# Designing a Minibinder against EutP

A proline, the second of a consecutive pair flanked by phenylalanines, marked a surface loop of EutP, an ethanolamine utilization protein from Halanaerobium. This loop and its surroundings formed the site for a 70-residue minibinder. All structures and outcomes described here were predictions from a structural model, plausible but untested by experiment.

Target sequence: MKKAMLIGKSGSGKTTLIQLLSSEKIRYNKTQAMEYYPEFIDTPGEYIESRRYYNAIISSVDQCENMVLVQAATDHDSVFPPNFAKTFNQNILGVITKIDKDSAQIEQAEKILQRAGVNKIFKISSITKEGLAELKKYLKIK

Starting binder: MSEKERKKEEIKELVREIAEEFEDDPEFKKELYDWGERRLDDLSEDELRDLSWFLHFFLAIKRRRKKRKQ

Co-folded model of the target and the binder:
């Protein structure tokens, strides 16, 4: 089982969050320095490059313990439709990123995630590390 | 038709298909339509691409759950 699938808009900080949460990293190719984080599935960056990856992501949903909806506090719009979270059988949580930024609107990001059907929300900064320890504990990551 | 307008039309169709999957919840259908149409005018091309991905994903997961009940 994978710890989580992360779902969020491009630039929401999903990749950085995966790096901060991961307990291991695997490199596939020394000359190209490709990195893989086996505990997590990231979306949608890989989808844009490959239709086969999109189909693999859809098939992988049942392999994830948690579904994580990621919303940057600096982003005033949402791509999550109402009740998007209700389509999953997995444990659902939200993560608000970039809470350290001057333009952060944390309450608006909370409302976006709540409209999408998310009940459990964590607020983090990858810069200050605020909130990260609580999120790791919730996801049962060392 | 521009690439942006084509993507907006695709999203409108996805919203209709998703609404069909929630036929027994008219308040949700209205909220979904209001959300989908209002937001499209405010979105960039990159945001429309992300939204299209999420709506395809939403629809595929909802249909997968429905098929498993059969």
């Amino acid at each position: 089982m994978k710890k989580a699938m992360l779902i969020g808009k491009s630039g929401s900080g999903k990749t950085t969050l995966i790096q901060l949460l991961s307990s291991e990293k695997i490199r596939y190719n020394k000359t190209q320095a490709m990195e893989y984080y086996p505990e997590f599935i990231d979306t949608p960056g890989e989808y844009i490059e490959s239709r086969r990856y999109y189909n693999a992501i859809i098939s992988s949903v049942d392999q994830c313990e948690n579904m994580v909806l990621v919303q940057a506090a600096t982003d005033h719009d949402s791509v999550f439709p109402p009740n998007f979270a209700k389509t999953f059988n997995q444990n659902i949580l939200g993560v608000i990123t970039k809470i350290d930024k001057d333009s952060a609107q944390i309450e608006q990001a909370e409302k976006i995630l709540q409209r999408a059907g998310v009940n459990k929300i964590f607020k983090i900064s990858s810069i200050t590390k605020e909130g990260l320890a609580e999120l790791k504990k919730y996801l049962k990551i060392k | 038709m521009s690439e942006k307008e084509r993507k907006k039309e695709e999203i409108k169709e996805l919203v209709r298909e998703i609404a069909e999957e929630f036929e027994d919840d008219p308040e949700f259908k209205k909220e979904l339509y209001d959300w989908g149409e209002r937001r499209l005018d405010d979105l960039s091309e990159d945001e429309l691409r992300d939204l299209s991905w999420f709506l395809h994903f939403f629809l595929a997961i909802k249909r997968r759950r429905k098929k498993r009940k059969q």

The binder's second helix lay along the target loop running from Asp77 to Asn83. Its third helix reached from the target's Lys9 across a hydrophobic patch to Asp62. Each candidate carried one or more replacements and was compared with the template, meaning the best design up to that point.

## F54N and I61E

With F54N and I61E, both in the third helix, the binder was predicted to outperform the template. The binder's Phe54 had rested against target Ile7, Gly8, Lys9 and Val79, whereas Asn54 hydrogen-bonded to the Val79 backbone and touched Phe84. Glu61 kept the isoleucine's contacts with target Thr87 and Phe88 but lost Val61. An amide suits an exposed loop backbone, although neither replacement could be credited alone. This candidate became the template.

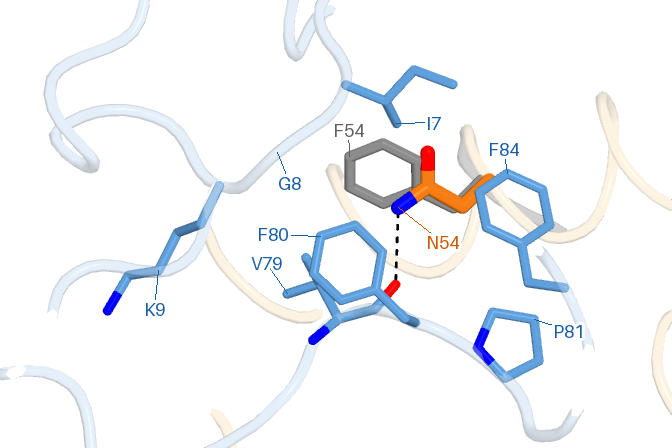
F54N is shown near target Ile7, Lys9, Val79 and Phe84, with the old side chain gray, the new one orange and target residues blue. In every panel, a dashed line is a polar contact in that particular model; the description keeps to bonds found in a majority of the models.

## F58R

Carrying F58R, the binder was expected to be severely impaired in binding. Its Phe58, in the third helix, had nestled against target Pro81, Phe84 and Thr87. The arginine variant could not be placed reliably, presumably because a flexible, charged side chain was a poor substitute for a ring on this largely nonpolar surface.

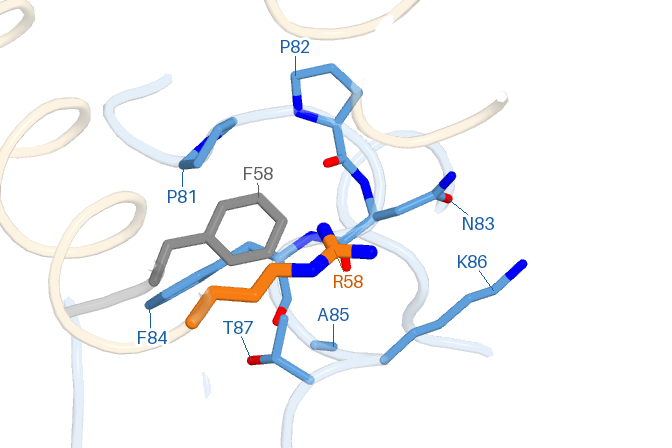
F58R is laid onto the earlier pose beside target Pro81, Phe84 and Thr87.

## K7F, E31L and R65Y

Together, K7F, E31L and R65Y probably impaired binding greatly. The binder's Lys7 had only grazed target Tyr47, but Glu31 had formed a salt bridge with target Arg115, and Arg65 had hydrogen-bonded to target Lys86, Thr87 and Asn89. No dependable pose emerged. Leucine cannot form a salt bridge, which offered one possible cause among the three changes.

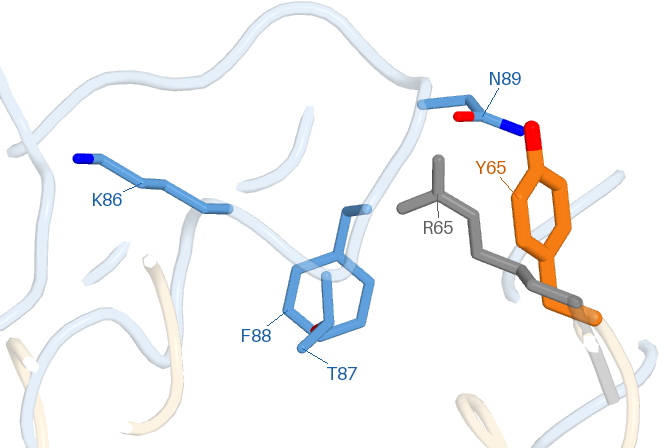
R65Y is superimposed on the earlier pose near target Lys86, Thr87 and Asn89.

## R65H

R65H left predicted binding about where it was. Near the end of the third helix, histidine kept hydrogen bonds to the target's Thr87 backbone and Asn89, while giving up the one to Lys86. Arginine's full length and charge therefore seemed dispensable here. The template was retained.

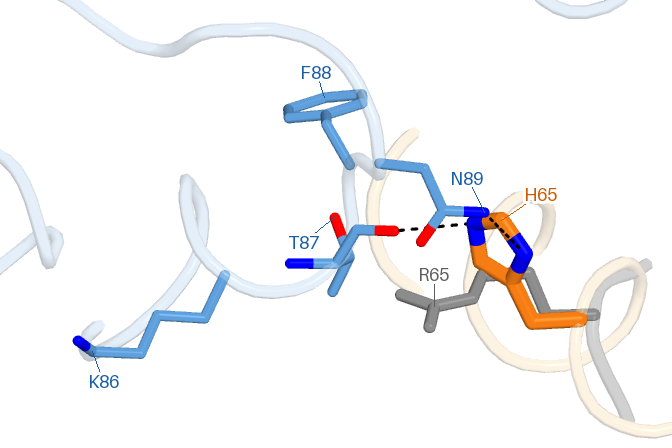
R65H is shown beside target Lys86, Thr87 and Asn89.

## W35L

The W35L form of the binder was predicted to grip the target far less tightly. Its Trp35, in the second helix, had covered target Pro81 and Pro82, and the leucine variant found no convincing pose. Proline rings stack well against aromatic faces, which leucine cannot supply.

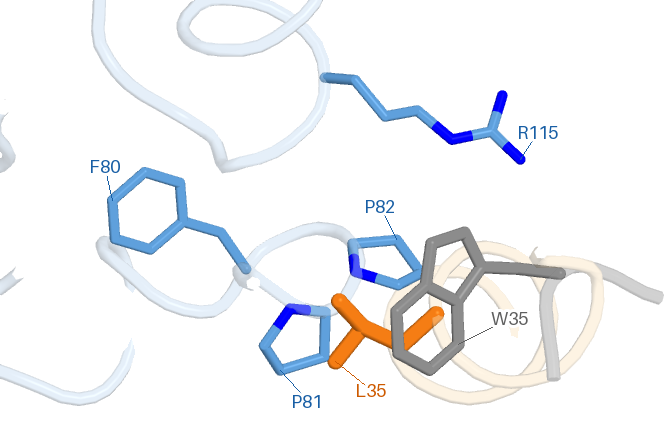
W35L is overlaid on the earlier pose near target Pro81 and Pro82.

## D50L, F58Y and R64W

For D50L, F58Y and R64W, all in the third helix, the computed binding outlook was negative. Leu50 traded the aspartate's hydrogen bonds to target Ser10 for nonpolar contacts, and Trp64 gave up a salt bridge to target Asp62. The binder's Tyr58 preserved the ring contacts and added a hydrogen bond to the target's Pro82 backbone. The lost polar pairings may have outweighed that gain.

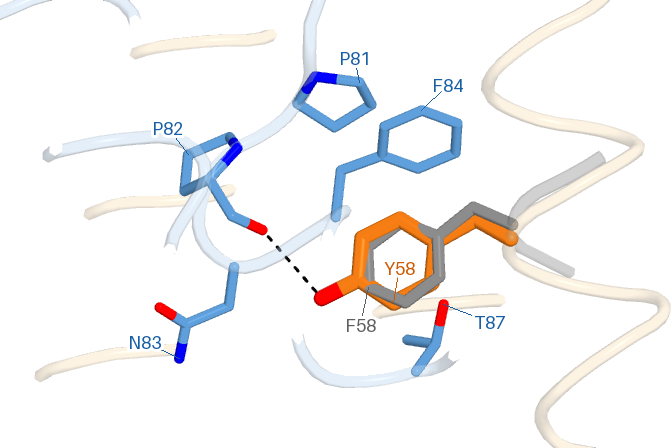
F58Y is shown among target Pro81, Pro82, Phe84 and Thr87.

## E31R, H56Y and R68E

With E31R, H56Y and R68E, the binder was predicted to fall far below the template. Its Glu31 had paired with target Arg115, and its Arg68 with target Asp62, so both reversals would have set like charges together. Its His56 had contacted target Tyr47 and Tyr54. Repulsion was a plausible cause, but without a trustworthy pose the three effects could not be separated.

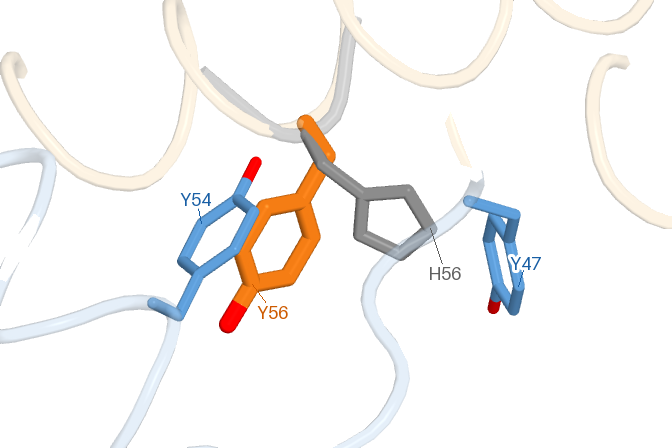
H56Y is laid onto the earlier pose beside target Tyr47 and Tyr54.

## D42R

Carrying D42R, the binder showed improved predicted binding. Its Asp42, at the end of the second helix, had sat close to the similarly charged Asp77 of the target. Arginine formed a salt bridge with that residue, apparently turning repulsion into attraction. D42R was carried forward into the template.

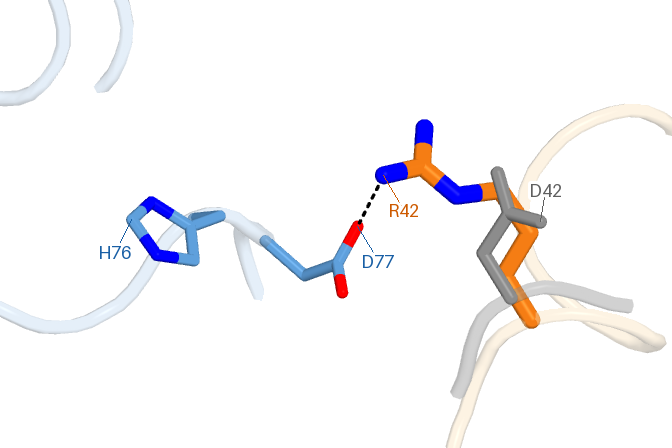
D42R is shown near target His76 and Asp77.

## W35I

W35I probably weakened binding drastically. In this template the binder's tryptophan spanned target Phe80, Pro81, Pro82 and Arg115, and isoleucine, like leucine before it, yielded no reliable pose. Hydrophobicity alone seemed insufficient, and the breadth of the indole ring was probably what mattered.

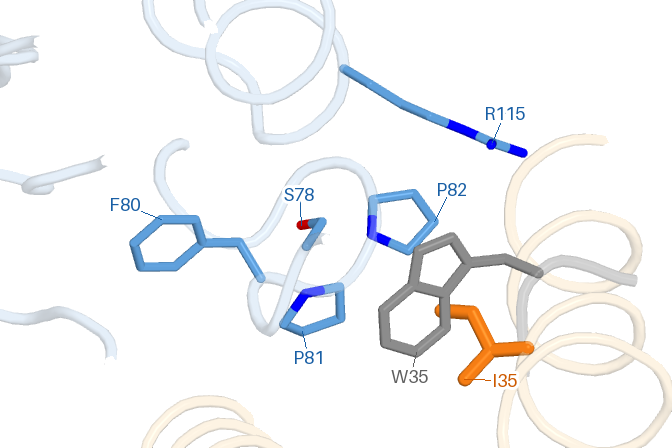
W35I is superimposed on the earlier pose near target Phe80, Pro81, Pro82 and Arg115.

## E31A, R64F and R65K

The combination of E31A, R64F and R65K was worth a look, because it reduced predicted binding. The binder's Ala31 lost the salt bridge to target Arg115, and Phe64 lost the one to target Asp62, leaning on target Ile58 instead. Lys65 still hydrogen-bonded to the target's Thr87 backbone. The missing charge pairs were the likelier explanation, though neither was isolated.

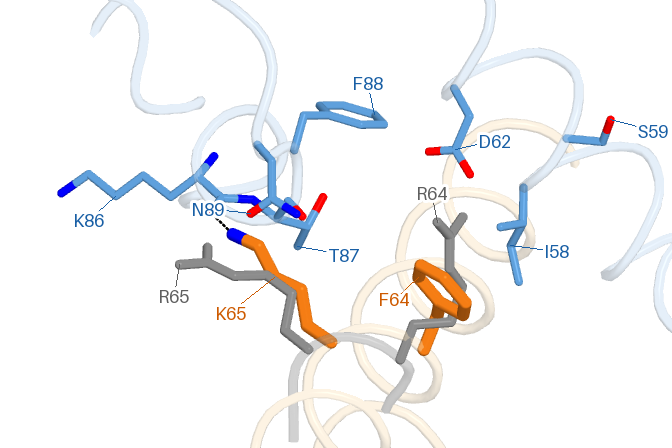
R65K and R64F are shown near target Ile58, Asp62, Thr87 and Asn89.

## R39Q

The R39Q form was expected to hold the target more tightly. The binder's Arg39, in the second helix, had lain near the positive Arg115 of the target, while neutral glutamine merely brushed target Asp77 and Ser78. Relief of repulsion may have helped, although the binder's Arg38 now approached Arg115 instead. Its Arg42 also settled against Asp77. This candidate became the template.

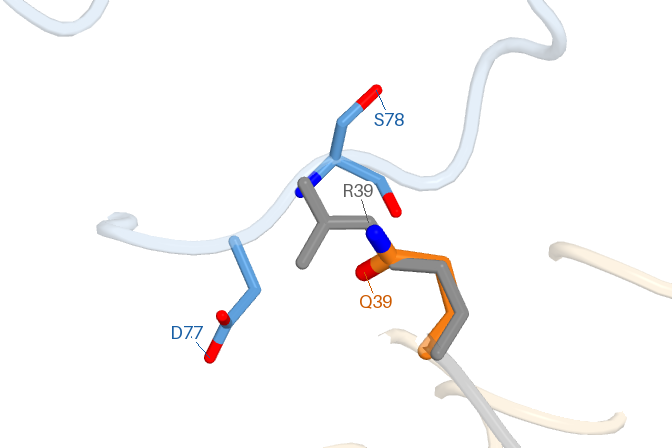
R39Q is shown beside target Asp77 and Ser78.

## R38K and E47L

For R38K and E47L, the modelled binding outlook was unfavorable. The binder's Lys38 made no lasting target contact, ending the arginine's approach to Arg115. Leu47, early in the third helix, touched target Lys9 and Asp77 but could not keep the glutamate's salt bridge to Lys9. The binder's Asp50 also lost a hydrogen bond to target Ser10. These losses may have cost more than removing like-charge neighbors saved.

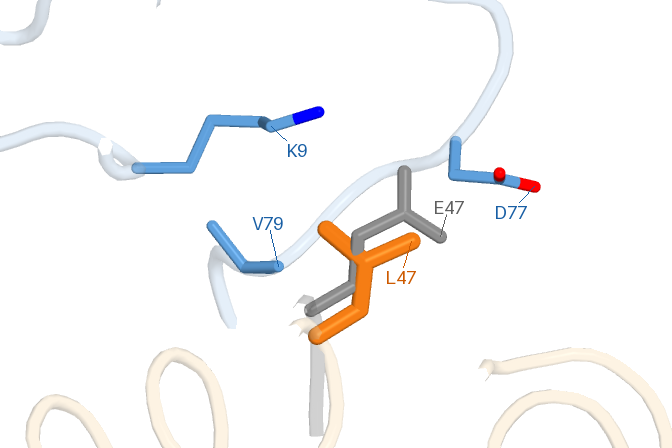
E47L is shown near target Lys9, Asp77 and Val79.

## E31Q, W35L and A60E

With E31Q, W35L and A60E, the binder was predicted to underperform the template by a wide margin. Its Gln31 stayed on target Pro82 but lost the bridge to Arg115, and Leu35 scarcely reached the loop that tryptophan had covered. Glu60 kept the alanine's contact with target Ile58 and gained a salt bridge to target Arg51. Since W35L alone had been so damaging, it was the leading suspect.

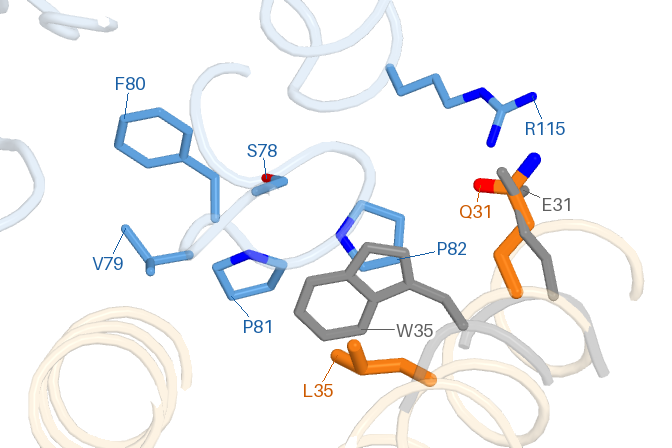
W35L and E31Q are shown near target Phe80, Pro81, Pro82 and Arg115.

## L43N

Carrying L43N, the binder was impaired in predicted binding. Its Leu43, in the loop between the second and third helices, had leaned on target Asp77, whereas asparagine made no steady contact. The binder's Arg42 also lost its salt bridge to Asp77 and bonded to the target's Ser78 backbone instead. Leucine may have helped position this corner for the charge pair.

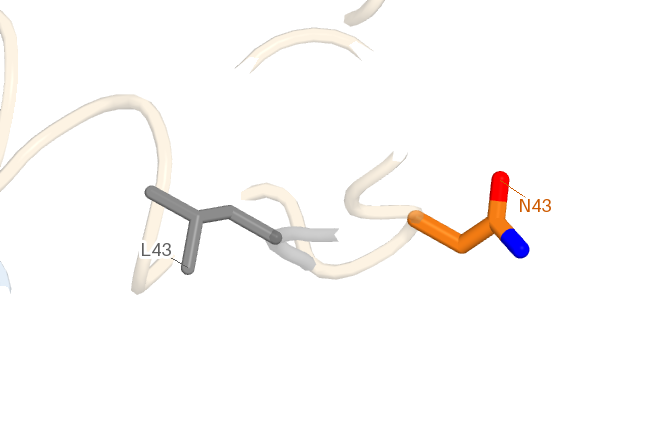
L43N is shown with the old binder laid onto the new pose and no target residue close enough to be drawn.

## E31F

E31F probably impaired binding. The new ring touched target Pro82 and Arg115 but forfeited the salt bridge, and the binder's Trp35 lost contact with Arg115. As the only isolated replacement at position 31, it suggested that glutamate's charge mattered, in keeping with the poorer predictions for every combination that had removed it.

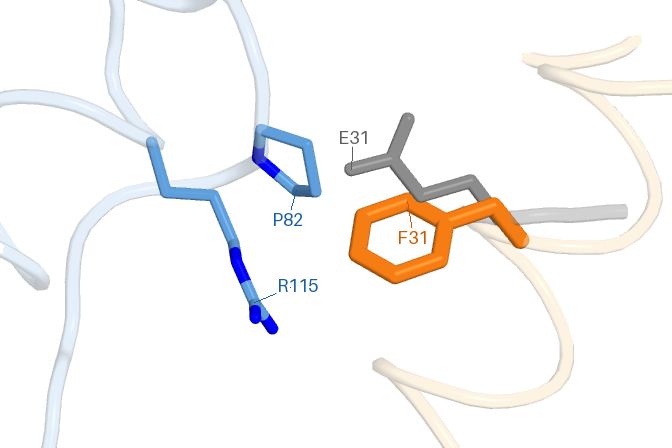
E31F is shown beside target Pro82 and Arg115.

## F28Y, W53F and R65N

F28Y, W53F and R65N deserved a look, because together they improved predicted binding. The binder's Tyr28 kept the phenylalanine's contacts with target Pro82 and Asn83 and added a hydrogen bond to the Pro82 backbone. Its smaller Phe53 stayed against target Tyr54 and Ile57, exchanging Pro44 and Ile48 for Thr43 and Ile58. Its Asn65 retained only the bond to the target's Thr87 backbone. The added bond and shifted ring may both have contributed, but neither was tested alone. All three replacements were kept.

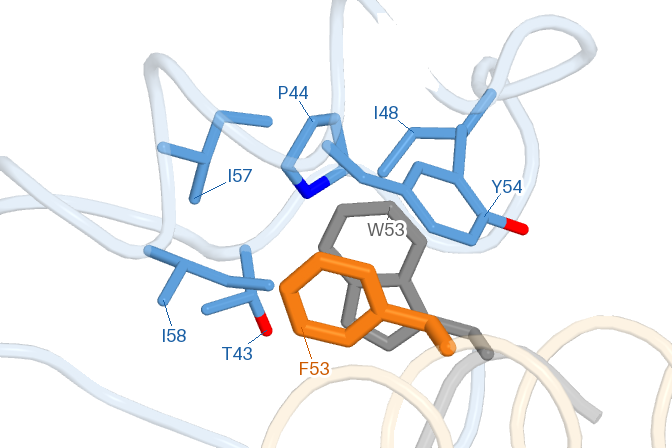
W53F is shown among target Thr43, Pro44, Ile48, Tyr54, Ile57 and Ile58.

## The resulting design

That last candidate was the best overall, with a confidently modelled interface and far better predicted binding than the starting binder. It carried F28Y, R39Q, D42R, W53F, F54N, I61E and R65N.

Final binder: MSEKERKKEEIKELVREIAEEFEDDPEYKKELYDWGERQLDRLSEDELRDLSFNLHFFLAEKRRNKKRKQ

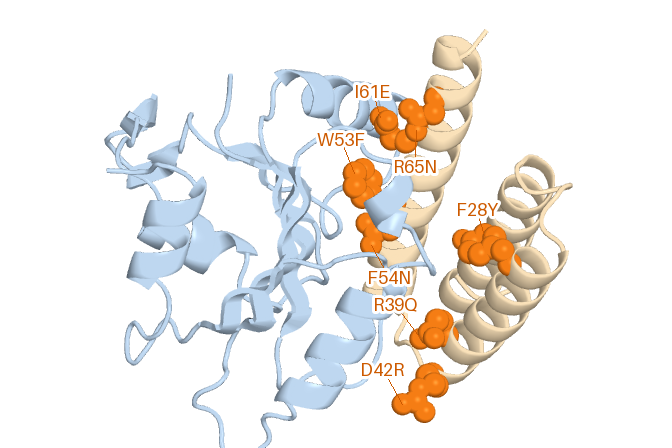
The final complex is shown with the target pale blue, the binder pale orange and side chains that differ from the start as orange spheres.

## What the predictions favored

The predictions favored an aromatic core: binder Trp35 over the target's proline pair, Phe58 against target Pro81 and Phe84, and rings at binder positions 28 and 53. The binder's Phe57, never varied, filled the patch around target Ile7, Val61 and Phe88.

Around this core they favored complementary charges, most clearly binder Arg42 with target Asp77 and Glu31 with target Arg115. Evidence for binder Glu47 with target Lys9, Asp50 with target Ser10, and Arg64 and Arg68 with target Asp62 came only from combined replacements. Leucine suited binder position 43 and neutral glutamine position 39. Asparagine at 54 reached the target's backbone, while 65 accepted several hydrogen-bond donors.

The predictions disfavored smaller aliphatic side chains at binder position 35, arginine at 58, like charges facing each other, and trading established salt bridges for hydrophobic bulk.